# Mutating a minibinder against a bacterial phosphoribosyltransferase

The target is a bacterial phosphoribosyltransferase. Its binding site combines a helix bearing aromatic side chains with neighboring loops that mix nonpolar and charged residues.

Target sequence: MLFANREEAGKLLGEFLKERLREKVDLVLGVPRGGVVVAKEVSKVLGVPLSLLVVRKLGVPENPELAFGAIDPDGNLYLDQFTVSYFRLTQEDIKRVAQEELKKIEERIRRFLDGKVPDVKDKTLLVVDDGIATGQTIIAGVSYLKRKGAKKVIVAVPVCPKETQEKLRSYADEVYCYHTAEGGPFAVGMFYKDFRQVEDEEVERFIKLFSYGKGFHL

The binder has 64 residues and meets this site with two helices.

Starting binder sequence: SKYTKEEIRAMIAGRFKMFYATIELIKEYKKSDSADARYGKMLAEAFATYLLQKIAEFEAELAQ

Backbone model:
Amino acid sequence: MLFANREEAGKLLGEFLKERLREKVDLVLGVPRGGVVVAKEVSKVLGVPLSLLVVRKLGVPENPELAFGAIDPDGNLYLDQFTVSYFRLTQEDIKRVAQEELKKIEERIRRFLDGKVPDVKDKTLLVVDDGIATGQTIIAGVSYLKRKGAKKVIVAVPVCPKETQEKLRSYADEVYCYHTAEGGPFAVGMFYKDFRQVEDEEVERFIKLFSYGKGFHL
Amino acid sequence: SKYTKEEIRAMIAGRFKMFYATIELIKEYKKSDSADARYGKMLAEAFATYLLQKIAEFEAELAQ
Repeated sequence: MLFANREEAGKLLGEFLKERLREKVDLVLGVPRGGVVVAKEVSKVLGVPLSLLVVRKLGVPENPELAFGAIDPDGNLYLDQFTVSYFRLTQEDIKRVAQEELKKIEERIRRFLDGKVPDVKDKTLLVVDDGIATGQTIIAGVSYLKRKGAKKVIVAVPVCPKETQEKLRSYADEVYCYHTAEGGPFAVGMFYKDFRQVEDEEVERFIKLFSYGKGFHL
Repeated sequence: SKYTKEEIRAMIAGRFKMFYATIELIKEYKKSDSADARYGKMLAEAFATYLLQKIAEFEAELAQ
């Protein structure tokens, strides 16, 4: 399976969900940055307002693309203890990386959401990303949303490994994956012909255009 | 178990060897900002993550 781009993947995912969702979704939450492009298309297909789920990976200091966990907007940590132990990360290392990433979360919330995360209490939420590799950030996001009082948290992505989908069903109420990847090494970009980098300006534009669910009309 | 403890140790050792080689490849890709280098880095990072996950699974099995 090879998507042309995130826009196509989002349209396909939106139509897939339209046929399979059993209840009305109150809010679509895109995971920045690339997930917002997919989530915007899903928002359009379902006719559901768009907002953000701002979660971030905690990167190993000397190898930041290797994650040792994730952090949510409240500053709660979700650690992979094996990776922490293997790289011999100290409590000072963890605290420093967590504070750096929390500052980035706060900046994104300020820039994209006017300093306010969406109110999710008693709502059915649809969390969307451009794909899920390990699930660390999605687990953090789902756990956060449930702690904030969400009625139901649904995860939907264009592509995800089989094992990750199975793991995520222990955390999310429902998990939808348009294309299930079978075993071996996985990167989301392997499933996209065009996997261009998504910039903050684009995220900001999409949130301004689609996040106001209460009658922004032109 | 499907494997003996000695077989599991060998699988762990082999995957660490590949993991360290992959880490060196990531360092090489970091030297360039070309589209090919960014894509190669992404694939290498995916492989390194996969190897670490398999090592963790084998370590957990060994501890049983």

All effects on binding described here are estimated from computed structures, and none has been tested experimentally. Each step mutates the parent sequence, meaning the best design so far, and is judged against it.

## Step 1: Phe16→Tyr and Phe47→Lys

Against the target, the form with Phe16→Tyr and Phe47→Lys is predicted to perform on a par with the parent sequence. In the binder's first helix, tyrosine preserves the aromatic contact with target Tyr86. In the second, Lys47 only grazes target Pro185, where phenylalanine rested, but binder Ala46 gains contact with that proline, perhaps compensating. Neither mutation is kept.

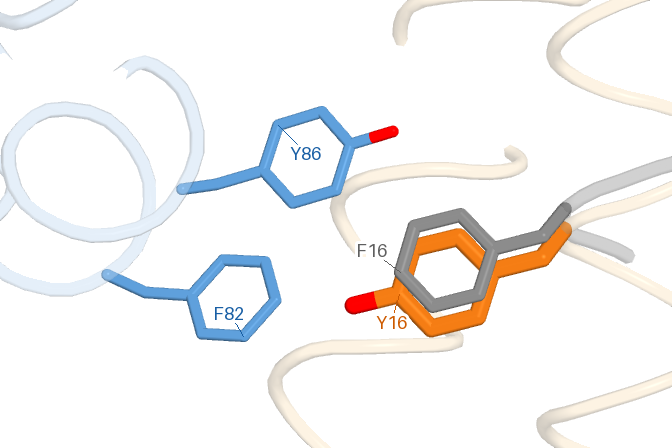
Phe16→Tyr beside target Phe82 and Tyr86, with the old side chain gray, the new one orange and target residues blue. In every panel, a dashed line is a polar contact in that particular model; only those that persist from model to model count as bonds in the text.

## Step 2: Phe16→Lys

The Phe16→Lys variant loses predicted affinity and is set aside. Phenylalanine lies against target Tyr86, whereas the lysine variant cannot be placed reliably on the target. Losing the ring may cost more than this particular parent sequence can absorb.

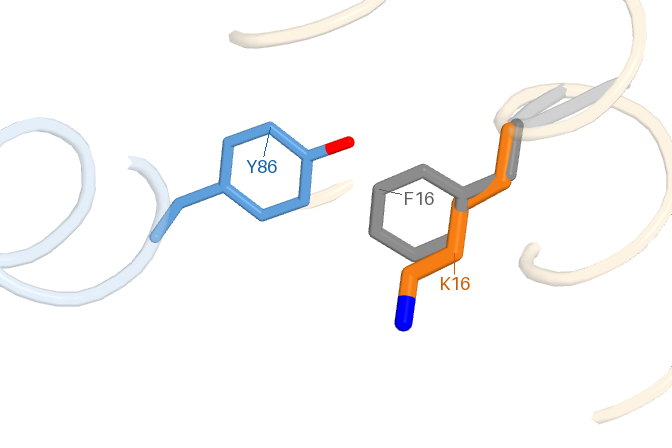
Phe16→Lys near target Tyr86, with the variant laid onto the earlier design's pose.

## Step 3: Met42→Leu

Incorporating Met42→Leu is expected to reduce affinity. Methionine, in the second helix, fits against target Ala187 and Gly189, and no dependable binding arrangement emerges with leucine. Both side chains are hydrophobic, so shape probably matters: a flexible, unbranched chain may follow this surface better than a shorter, forked one. Met42 stays.

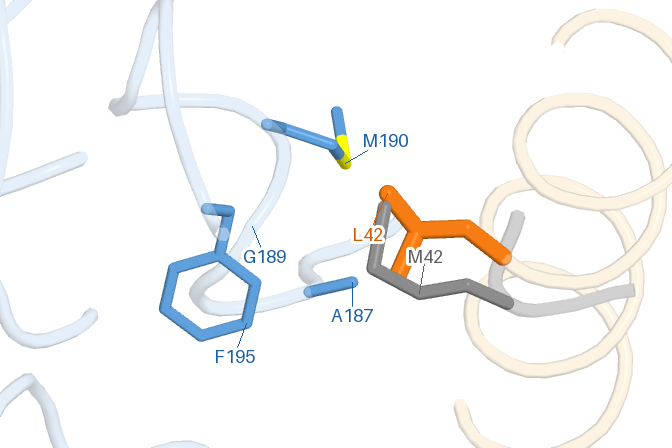
Met42→Leu with target Ala187, Gly189, Met190 and Phe195.

## Step 4: Glu45→Lys and Ile55→Met

The form carrying Glu45→Lys and Ile55→Met is predicted to perform better than the parent sequence. Binder Glu45 held a negative charge close to target Glu65, and lysine keeps the contact with a complementary charge. Farther along the second helix, Met55 reaches target Tyr86 as well as Phe82, which isoleucine already touched. Binder Tyr20 loses its hydrogen bond to target Tyr86.

Relief of repulsion, broader packing or both could explain the gain. The two mutations enter the parent sequence together.

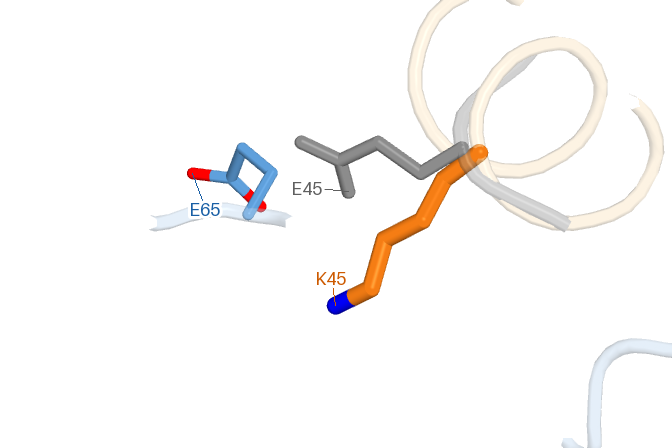
Glu45→Lys beside target Glu65.

## Step 5: Ala46→Ile and Tyr50→Met

The variant with Ala46→Ile and Tyr50→Met suffers a large loss of predicted affinity. In the parent's second helix, Ala46 sits against target Phe186 and Ala187, and Tyr50 against Gly184 and Pro185 of the same loop. The variant has no trustworthy modeled placement, and this step alone cannot separate the two effects. Both mutations are dropped.

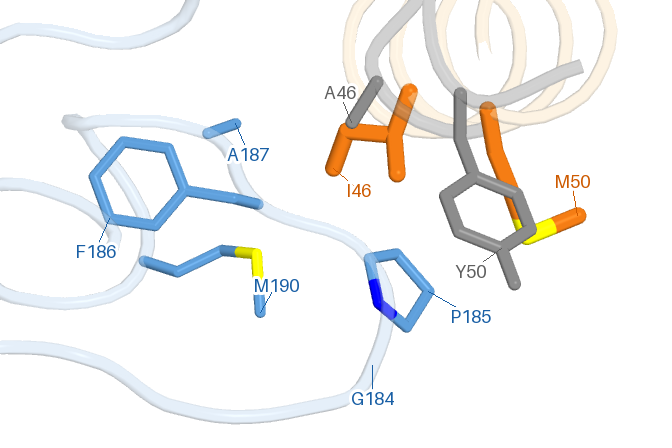
Ala46→Ile and Tyr50→Met with target Gly184, Pro185, Phe186, Ala187 and Met190.

## Step 6: Lys27→Arg and Ala56→Val

Incorporating Lys27→Arg and Ala56→Val is predicted to lower affinity. In the first helix, Lys27 skims target Asn63, and arginine adds only a glancing contact with Glu62. In the second, valine meets target Phe82 as alanine did. Binder Lys45 even gains a hydrogen bond to the backbone of target Glu65, so the contacts do not explain the loss. The parent sequence stands.

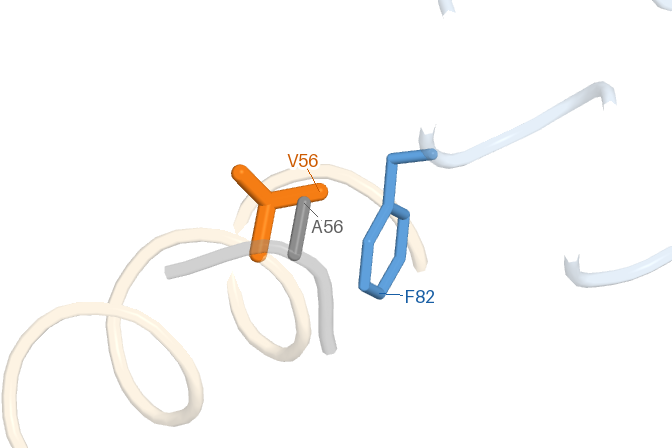
Ala56→Val beside target Phe82.

## Step 7: Ala48→Trp

Against the target, the Ala48→Trp form is predicted to perform far worse than the parent sequence. This second-helix alanine makes only faint contact with target Leu66, and tryptophan leaves the binder without a convincing position on the target. Light contact need not mean spare room: the bulky indole probably crowds the interface or the binder's own helices. Ala48 remains.

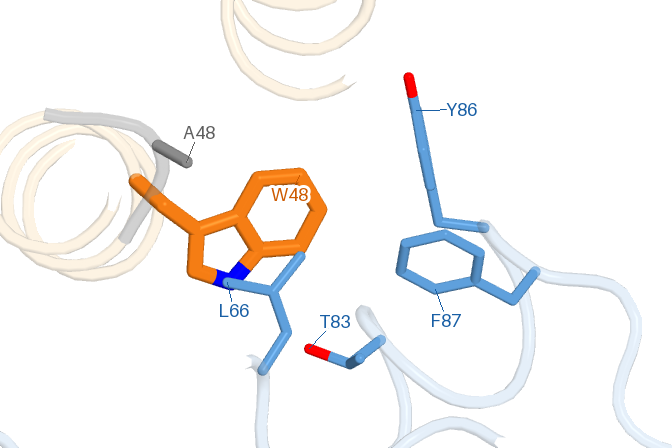
Ala48→Trp with target Leu66, Thr83, Tyr86 and Phe87.

## Step 8: Ile26→Glu

The Ile26→Glu variant loses computed affinity and is discarded. Isoleucine in the first helix leans on target Glu65, which the new glutamate hardly reaches. Binder Lys41 also loses its packing and salt bridge with Glu65, and binder Ile23 parts from target Leu66. Repulsion between the two acids plausibly disturbs the whole neighborhood.

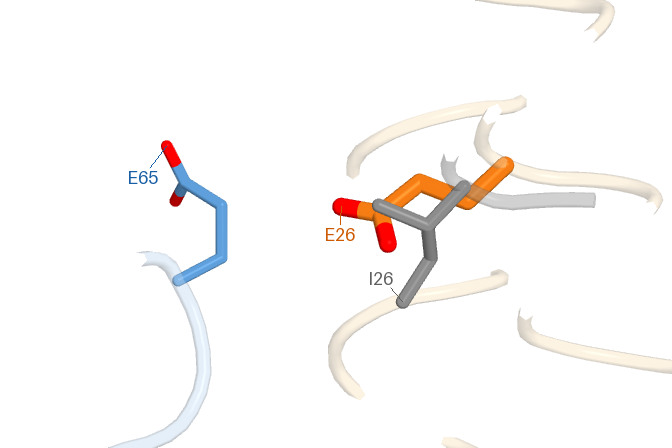
Ile26→Glu near target Glu65.

## Step 9: Leu52→Val

Incorporating Leu52→Val is expected to weaken binding. From the second helix, leucine spans target Phe82, Thr83 and Tyr86, while valine retains only Phe82. Being one carbon shorter, valine apparently lacks the reach for this patch, and it is also less favorable in helices. Leu52 is retained.

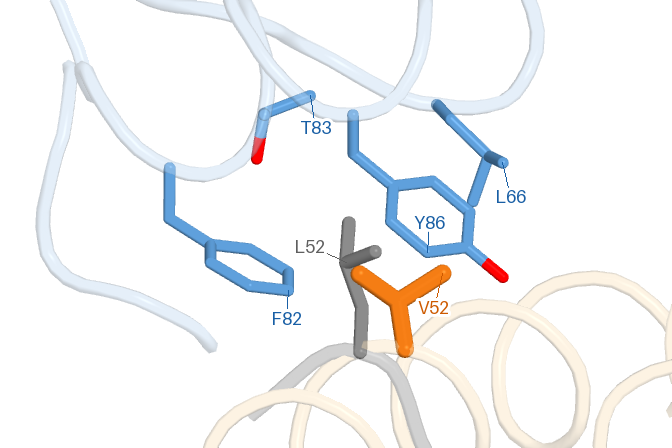
Leu52→Val with target Leu66, Phe82, Thr83 and Tyr86.

## Step 10: Ala46→Ile

The form with Ala46→Ile alone is predicted to perform far worse than the parent sequence and is rejected. Alanine's fit against target Phe186 and Ala187 gives way to an uncertain binding arrangement, suggesting that the loop lies too close for a branched side chain. This mutation is enough to account for the loss in step 5, although that does not show Tyr50→Met to be harmless.

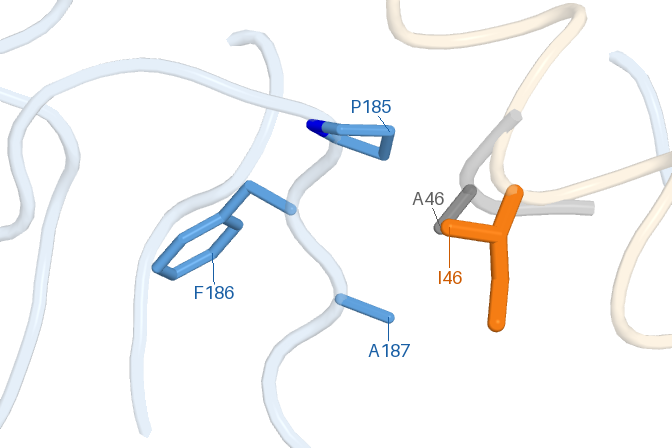
Ala46→Ile with target Pro185, Phe186 and Ala187.

## Step 11: Phe16→Lys

Made in the current parent sequence, the Phe16→Lys variant gains predicted affinity and is carried forward. Lysine lies against target Tyr86 as phenylalanine did. Its hydrocarbon stem can cover a ring, and its charge may interact favorably with the aromatic face.

The same mutation was unfavorable in step 2, before the binder had Lys45 and Met55. Those residues may steady the interface enough to make the ring at position 16 dispensable. A mutation's effect can depend on the sequence around it.

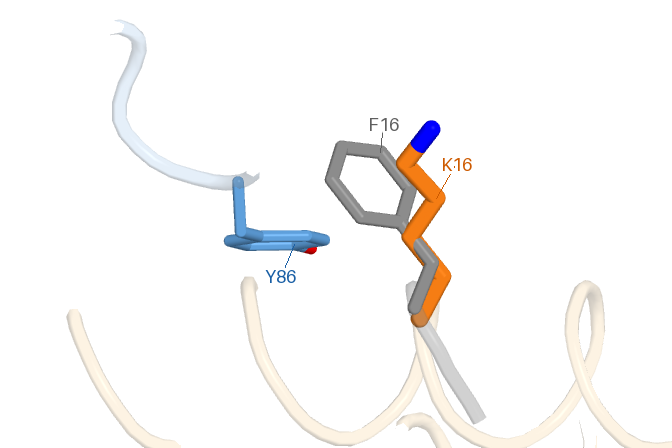
Phe16→Lys beside target Tyr86.

## Step 12: Lys41→Arg and Tyr50→Met

Incorporating Lys41→Arg and Tyr50→Met reduces modeled affinity. Lys41, in the second helix, forms a salt bridge with target Glu65, but arginine finds no lasting partner despite having the same charge. The binder sits differently, with Met50 against target Glu65 and Leu66 instead of the Gly184 and Pro185 that tyrosine covered. Either mutation could drive the shift, and neither is kept.

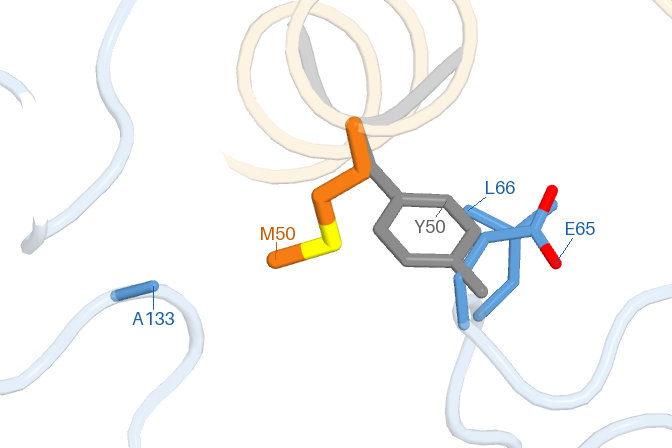
Tyr50→Met with target Glu65, Leu66 and Ala133, with the old binder laid onto the new pose.

## Step 13: Tyr50→Trp

Against the target, the Tyr50→Trp form is predicted to match the parent sequence. Tryptophan covers target Gly184 and Pro185 as tyrosine does, while binder Leu52 loses a contact with target Phe87. The larger ring seems to fit without adding anything useful, so Tyr50 stays.

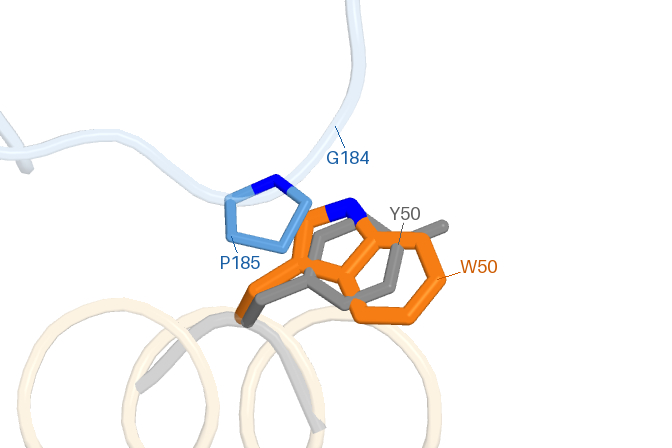
Tyr50→Trp beside target Gly184 and Pro185.

## Step 14: Tyr50→Phe

The Tyr50→Phe variant keeps about the same predicted affinity, and the parent sequence is unchanged. Contact with target Gly184 and Pro185 survives removal of the hydroxyl. Since three aromatic residues serve similarly, a flat ring against this loop is probably what counts.

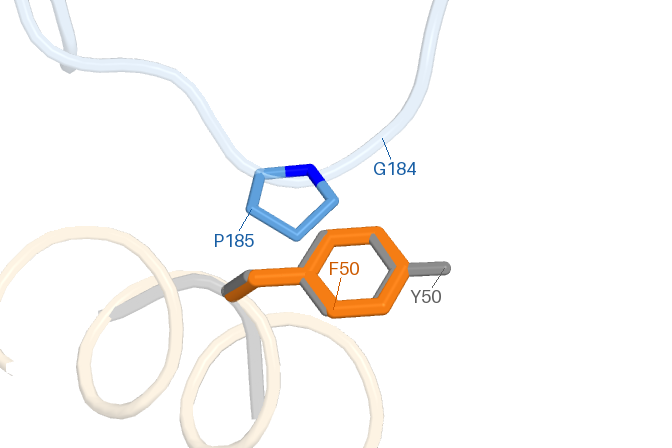
Tyr50→Phe beside target Gly184 and Pro185.

## Step 15: Tyr20→Glu

Incorporating Tyr20→Glu is predicted to boost affinity. In the parent's first helix, Tyr20 only brushes target Tyr86. Glutamate, whose carboxylate is a good acceptor for a phenolic hydroxyl, restores a hydrogen bond to that residue.

Binder Ile23 also gains contact with target Phe87 as binder Leu52 loses it, and binder Ala46 picks up target Pro185. The benefit may therefore combine the hydrogen bond with adjusted packing. Glu20 joins the parent sequence.

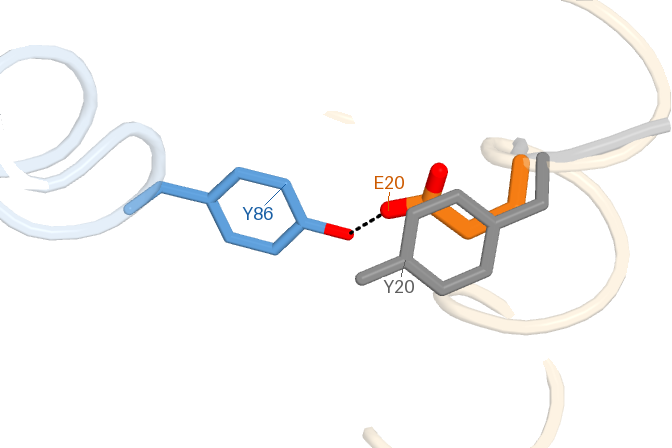
Tyr20→Glu beside target Tyr86.

## Step 16: Phe19→Leu

The Phe19→Leu form is predicted to perform far worse than the parent sequence. From the first helix, phenylalanine nestles among target Leu66, Tyr86 and Phe87, whereas leucine yields no reliable model of the complex. This hydrophobic cluster likely needs the size and flat face of the ring. Phe19 remains.

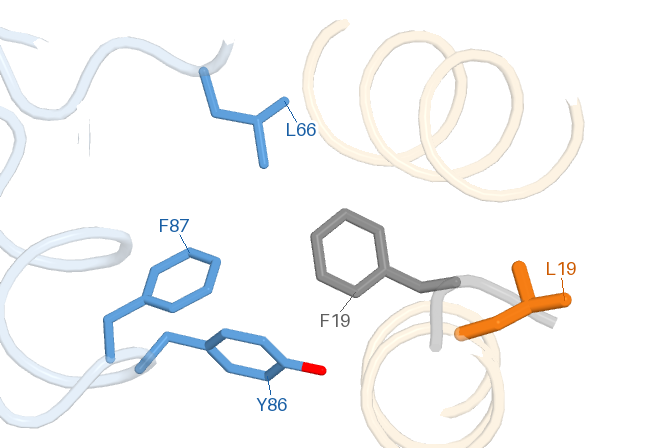
Phe19→Leu with target Leu66, Tyr86 and Phe87.

## Step 17: Phe47→Val

The Phe47→Val variant roughly keeps its computed affinity. Valine still rests on target Pro185, and binder Ile23 gains contact with target Asn63. Together with step 1, this suggests that position 47 does not need a ring. With no clear advantage, the mutation is left out.

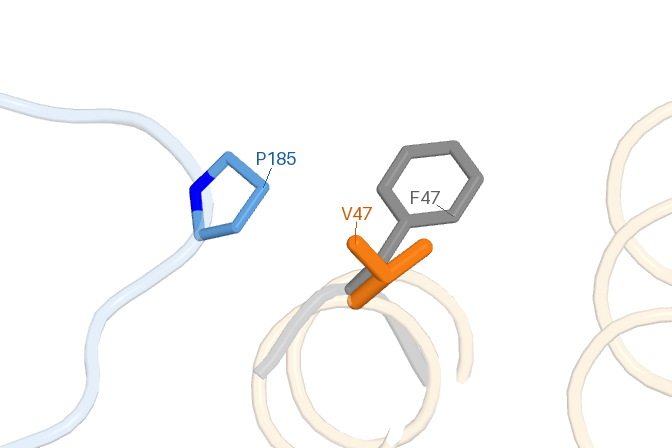
Phe47→Val beside target Pro185.

## The resulting design

The best design is the one from step 15, carrying Phe16→Lys, Tyr20→Glu, Glu45→Lys and Ile55→Met. It is predicted to bind far better than the starting sequence, and its interface is modeled with confidence.

Final binder sequence: SKYTKEEIRAMIAGRKKMFEATIELIKEYKKSDSADARYGKMLAKAFATYLLQKMAEFEAELAQ

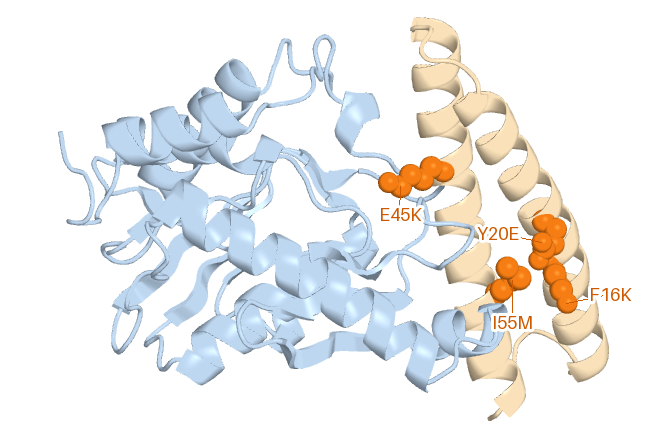
The final complex, with the target pale blue, the binder pale orange and side chains that differ from the start as orange spheres.

## What this target wants from a binder

The predictions favor hydrophobic coverage of target Leu66, Phe82, Tyr86 and Phe87, with an aromatic ring at binder position 19 and the reach of leucine at 52. Binder Met55 extends this coverage, although its benefit is seen only together with Lys45. Target Tyr86 also suits a hydrogen-bonding glutamate at position 20 and, once Lys45 and Met55 are present, a lysine at 16.

Along target Gly184 to Met190, the models favor a flexible methionine at binder position 42, a small alanine at 46 and an aromatic residue at 50, while position 47 is more permissive. Around target Glu65, they favor nonpolar contact from binder Ile26 and positive charge from Lys41 and Lys45.

The predictions argue against acidic side chains near target Glu65, added bulk at binder positions 46 and 48, and shorter replacements at 19, 42 and 52, even when these remain hydrophobic.